Researcher: An arginine in a loop between helices of the target lies against the heavy chain (HC) of this antibody Fv, with the light chain (LC) alongside. The target is a nucleotidyltransferase family protein from a Chloroflexia bacterium.

Target sequence: MTEGSDKRVPPDVQALLRTLKAHSVEFVVAGSVAVEAWGADVGVPGDLDIVPATNRRNLERLVNAMRQVDAQSWPVTGRWVSGDGGETTWEEYVDNDPRRGQPQPDADPDNIETLDSLFSTRHGELDIVPRISGTFEELIHRAAVLTVRGVDNVDVMSIDDLLVHLTVPRRKKDVGRVAVLRGRQRESSRS

Starting design: VH: QVQLVQSGAEVKKPGSSVKVSCKASGGTFSDLVISWVRQAPGQGLEWMGGINVLLDLPNYAQKFQGRVTITADESTSTAYMELSSLRSEDTAVYYCARDLVSYRGGRPYGLGQIEIWGQGTTVTVSS VL: QSALTQPASVSASPGQSITISCTGTSSFTDYMDIVSWYQQHPGKAPKLLIFDASNRASGVSHRFSGSKSGNTASLTISGLQAEDEADYYCASTDYRYRLVFGTGTKVTVL

Modeller: That is Arg170, numbering sequentially along each chain. Residues marked HC or LC are the antibody's, and the rest are the target's. Every structure and effect on binding here is computed, not measured.

Researcher: What does HC R104Q + LC R96K do?

Modeller: It is predicted to diminish binding sharply, so the start remains the running best. HC Arg104 in CDR-H3 has a salt bridge to Glu113, and LC Arg96 in CDR-L3 has one to Asp161. Glutamine drops the charge and lysine shortens its reach, but the new complex has no reliable pose to show which matters.

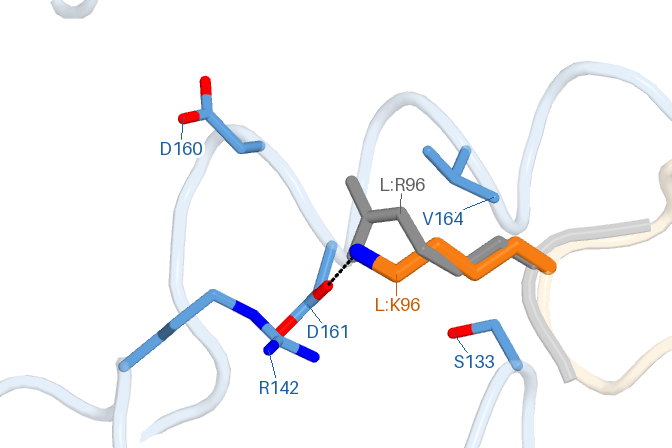
LC R96K near target Asp161 and Val164, with the old side chain gray, the new one orange and target residues blue. Throughout, dashed lines are the polar contacts of just the one model drawn; the description keeps to bonds found in a majority of the models.

Researcher: And HC V101P + LC Y31T?

Modeller: This design is predicted to bind better and becomes the running best. In CDR-H3, proline keeps valine's contact with Val168 and adds Arg170. In CDR-L1, the smaller threonine gives up tyrosine's contact with Arg131. HC Arg104 also gains a salt bridge to Asp116. The substitutions' separate contributions are unclear.

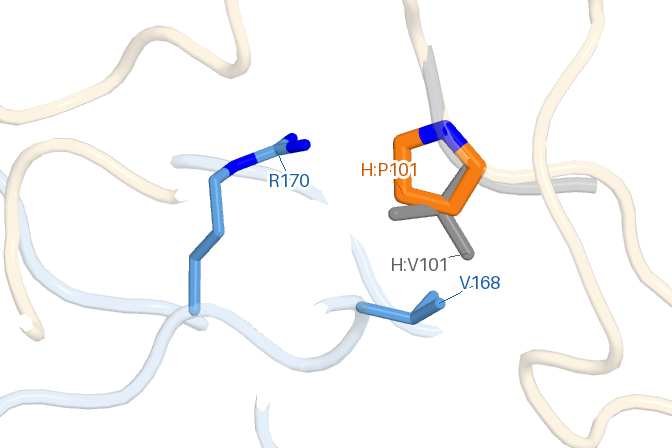
HC V101P beside target Val168 and Arg170, with the old binder overlaid on the new pose.

Researcher: What about HC D31N + HC Y109L?

Modeller: The pair is predicted to boost binding and is carried forward. HC residue 31, in CDR-H1, hydrogen-bonds to Arg170 through its backbone either way. In CDR-H3, neither tyrosine nor leucine holds a steady contact here, so direct contacts don't explain the gain.

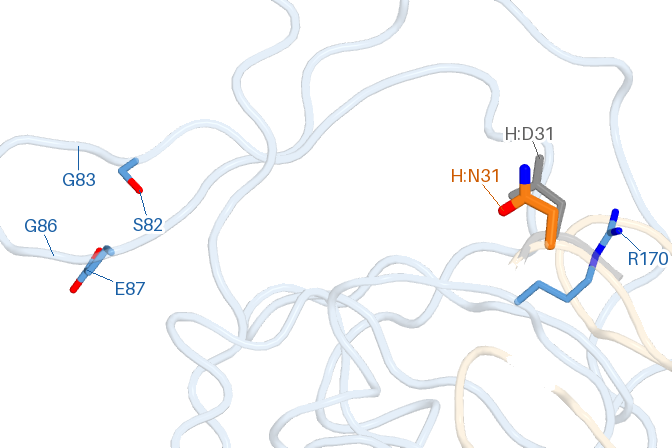
HC D31N with target Glu87 and Arg170.

Researcher: How does HC R104W + HC G110K fare?

Modeller: It is predicted to destabilize the complex severely and is dropped. Tryptophan cannot replace HC Arg104's salt bridge to Asp116, and lysine adds bulk and charge where HC Gly110, also in CDR-H3, grazes Val168. Either could be responsible, as no dependable pose emerges.

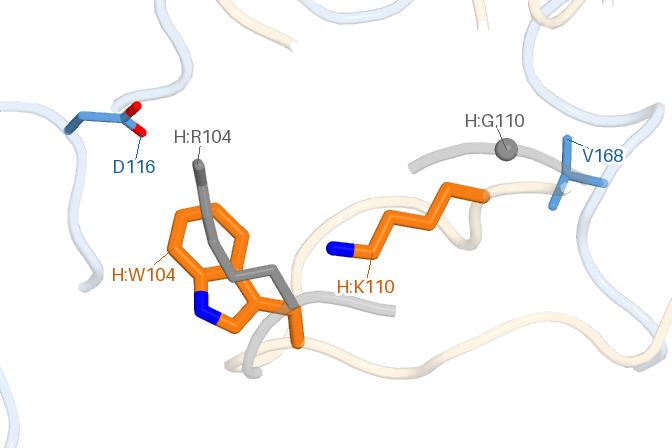
HC R104W + HC G110K with target Asp116 and Val168.

Researcher: Suppose two positions revert, with HC N31D + HC P101V?

Modeller: Predicted binding is essentially unchanged, and the running best keeps asparagine and proline. The backbone bond to Arg170 persists, while valine contacts Val168 instead of proline's Arg170. This hints that the earlier gains owe more to LC Y31T and HC Y109L, though neither appears alone.

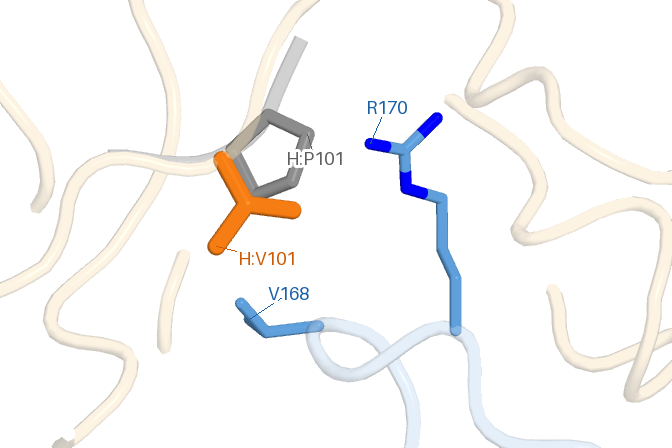
HC P101V beside target Val168 and Arg170.

Researcher: What does HC V33I do?

Modeller: It is predicted to stabilize the complex and joins the running best. Valine at this CDR-H1 position touches Arg170, and isoleucine reaches Val168 as well. Its extra carbon probably fills space against that nonpolar side chain.

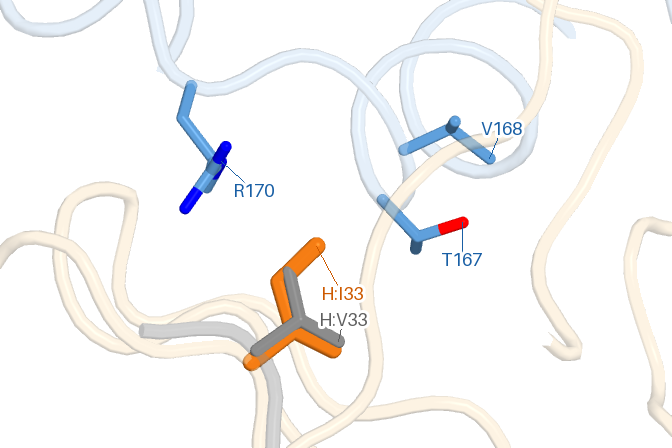
HC V33I among target Thr167, Val168 and Arg170.

Researcher: And HC L55N + LC Y95S?

Modeller: The design is predicted to bind more weakly, so it is set aside. HC Leu55 in CDR-H2 nestles among Leu166, Asp174, Val175 and Val178. Asparagine keeps Val178 but swaps the rest for backbone hydrogen bonds to Leu166 and Pro169. In CDR-L3, serine trades tyrosine's hold on Arg131 for a hydrogen bond to Glu138. The new polar contacts apparently don't repay the lost packing.

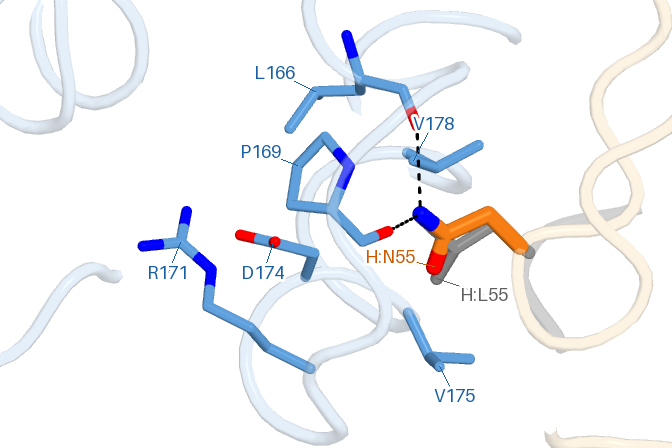
HC L55N among target Leu166, Pro169, Asp174, Val175 and Val178.

Researcher: What about HC G110L alone?

Modeller: It is predicted to be highly damaging, and glycine stays. Leucine finds no stable partner, while HC Pro101 and HC Pro108 lose Val168. The loop may need glycine's small size or flexibility, which would also fit the design with lysine here.

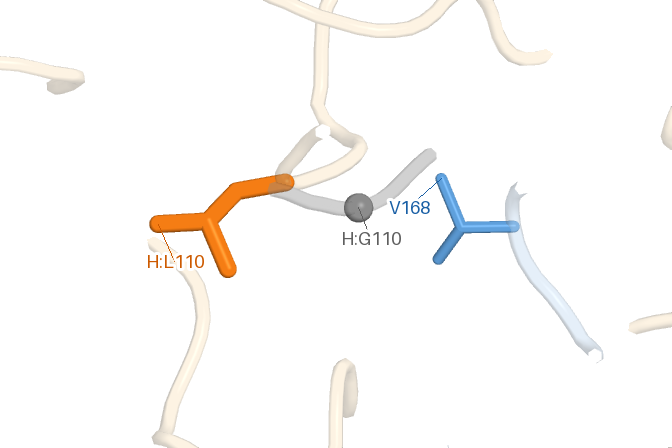
HC G110L near target Val168.

Researcher: How about HC P101V + LC R96T?

Modeller: This is predicted to bind worse and is not kept. Valine retains Val168 and gains a backbone hydrogen bond to Ser82. Threonine only brushes Ser133 and Val164, losing arginine's bonds to the Ser133 backbone and Asp161. Since valine appears in an earlier neutral design, the lost arginine is the likelier cause.

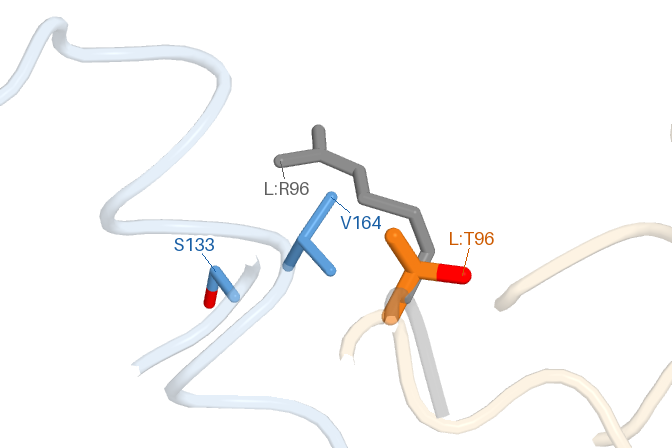
LC R96T near target Ser133 and Val164, with the old binder overlaid on the new pose.

Researcher: And HC L100Y + LC R96S?

Modeller: Binding is predicted to diminish greatly, leaving the running best unchanged. In CDR-H3, tyrosine rests against Arg170, which leucine only skims. Serine, however, forfeits the Asp161 salt bridge and Ser133 hydrogen bond and scarcely reaches Val164. That again suggests a need for arginine, though tyrosine may contribute.

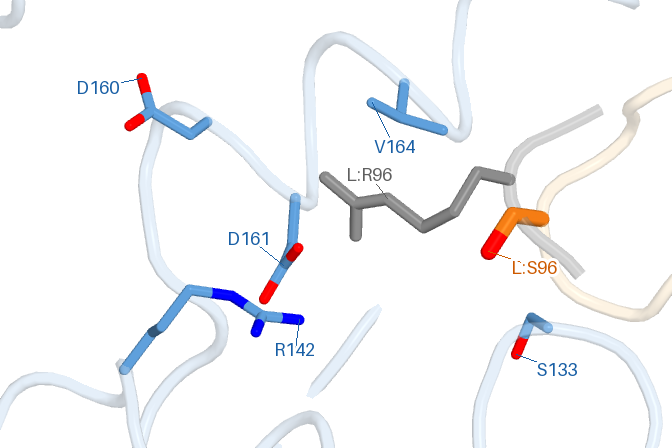
LC R96S with target Ser133, Asp161 and Val164.

Researcher: What happens with HC G105K + LC S27W?

Modeller: The design is predicted to bind more tightly and becomes the running best. Where glycine in CDR-H3 has no lasting contact, lysine forms a salt bridge to Glu113, lies against Asp116 and hydrogen-bonds to its backbone. Neither serine nor tryptophan in CDR-L1 engages the target steadily. A positive charge at this acidic patch is the plausible explanation, though it isn't isolated.

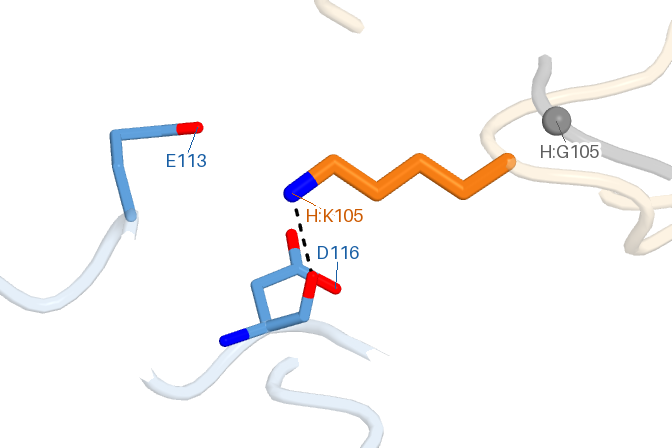
HC G105K beside target Glu113 and Asp116.

Researcher: What about HC P108M + LC Y97V?

Modeller: That pair is predicted to destabilize the complex and is dropped. In CDR-H3, methionine touches Val168 and Pro169 but loses proline's backbone bond to His165. In CDR-L3, tyrosine spans Ser133, Val164, His165 and Val168 and hydrogen-bonds to the Ser133 backbone, whereas valine reaches only Val168. Either loss could matter.

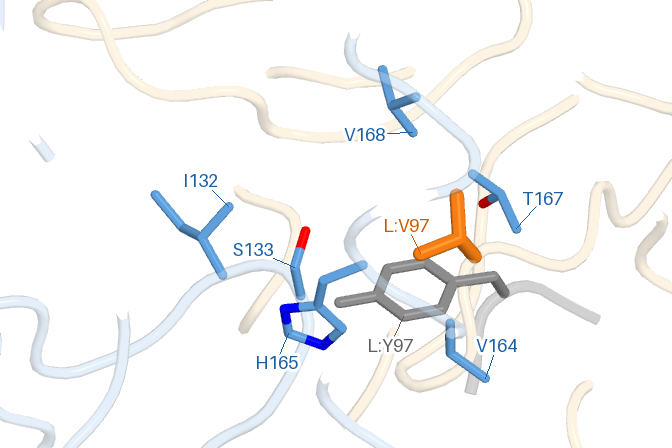
LC Y97V among target Ser133, Val164, His165 and Val168.

Researcher: And HC L100P?

Modeller: It is predicted to bind worse, so leucine stays. Only a marginal contact with Arg170 disappears locally, but HC Arg104 loses its Asp116 salt bridge and HC Pro108 its bond to His165. Proline's constrained backbone may reshape CDR-H3.

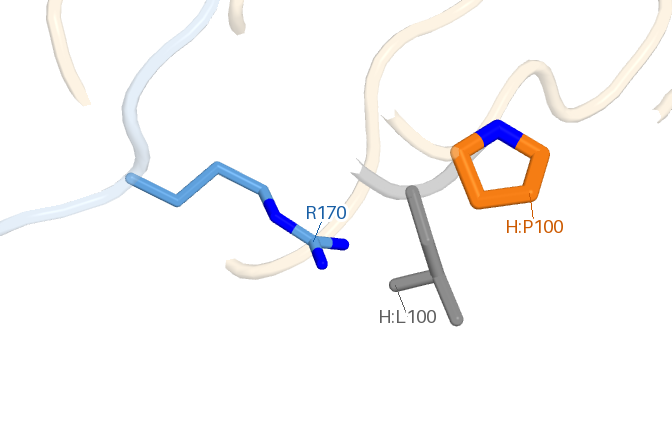
HC L100P near target Arg170.

Researcher: How does HC L57I + HC P101K fare?

Modeller: It is predicted to bind far more weakly and is discarded. HC Leu57 in CDR-H2 fits against Leu163, Leu166, Thr167 and Val178, while isoleucine, branching nearer the backbone, misses Leu163 and Val178. Lysine still touches Val168 but brings charge to a nonpolar spot. Both may contribute.

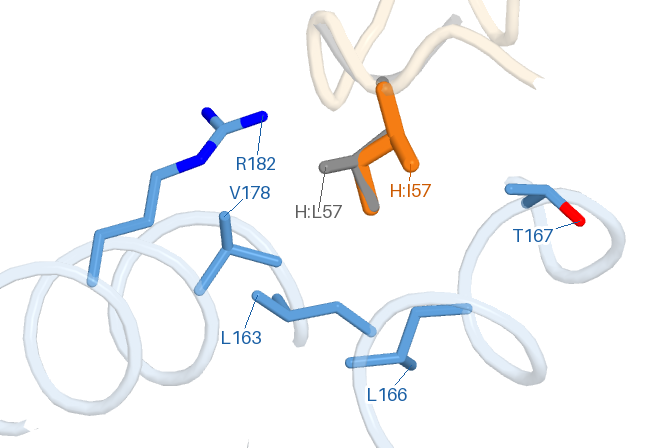
HC L57I among target Leu163, Leu166, Thr167 and Val178.

Researcher: And HC L57F alone?

Modeller: It is predicted to be very damaging, so leucine remains. The ring keeps Leu163 and Thr167 but loses Leu166 and Val178. Like isoleucine, it is hydrophobic, so this surface seems to select for shape too.

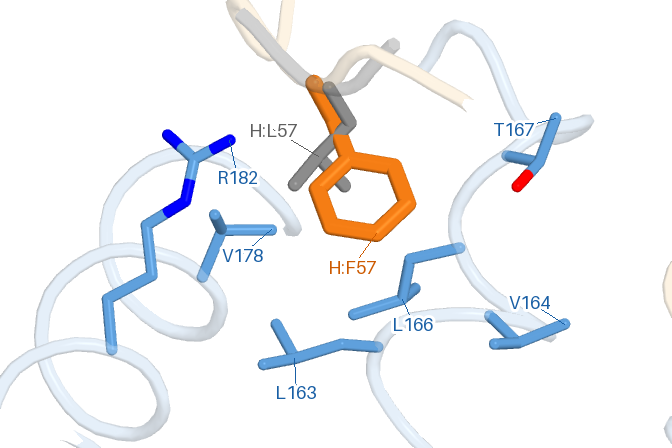
HC L57F among target Leu163, Leu166, Thr167 and Val178.

Researcher: Which design is best overall?

Modeller: The one combining HC D31N + V33I + V101P + G105K + Y109L with LC S27W + Y31T. It is predicted to bind far better than the start, with a confidently modelled interface.

Final design: VH: QVQLVQSGAEVKKPGSSVKVSCKASGGTFSNLIISWVRQAPGQGLEWMGGINVLLDLPNYAQKFQGRVTITADESTSTAYMELSSLRSEDTAVYYCARDLPSYRKGRPLGLGQIEIWGQGTTVTVSS VL: QSALTQPASVSASPGQSITISCTGTSWFTDTMDIVSWYQQHPGKAPKLLIFDASNRASGVSHRFSGSKSGNTASLTISGLQAEDEADYYCASTDYRYRLVFGTGTKVTVL

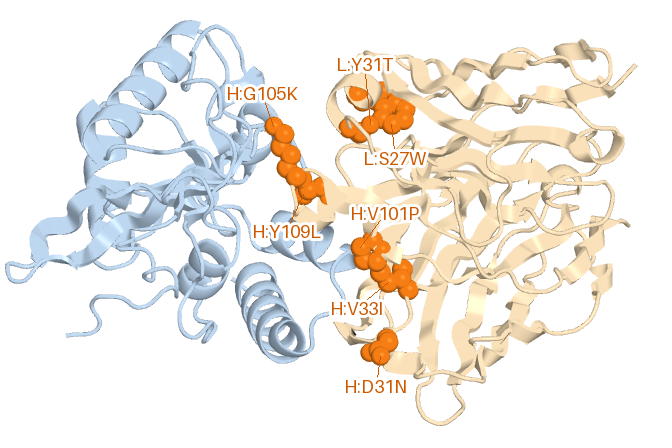
The final complex, with the target pale blue, the binder pale orange and side chains that differ from the start as orange spheres.

Researcher: What does this target want from a binder?

Modeller: The predictions favor well-fitted aliphatic side chains: HC Leu55 and HC Leu57 on the surface around Leu166 and Val178, and HC Ile33 against Val168 and Arg170. They favor positive charge from HC Arg104, HC Lys105 and HC Arg107 facing Glu113, Asp116 and Asp127, and from LC Arg96 facing Asp161. LC Tyr95 and LC Tyr97 supply broad rings that also hydrogen-bond, at Arg131 and Ser133 respectively.

The single substitutions argue against bulk in place of HC Gly110, proline at HC 100 and an aromatic ring at HC 57. Less certainly, the paired ones argue against replacing HC Arg104 or LC Arg96, shrinking those tyrosines or making HC Leu55 polar.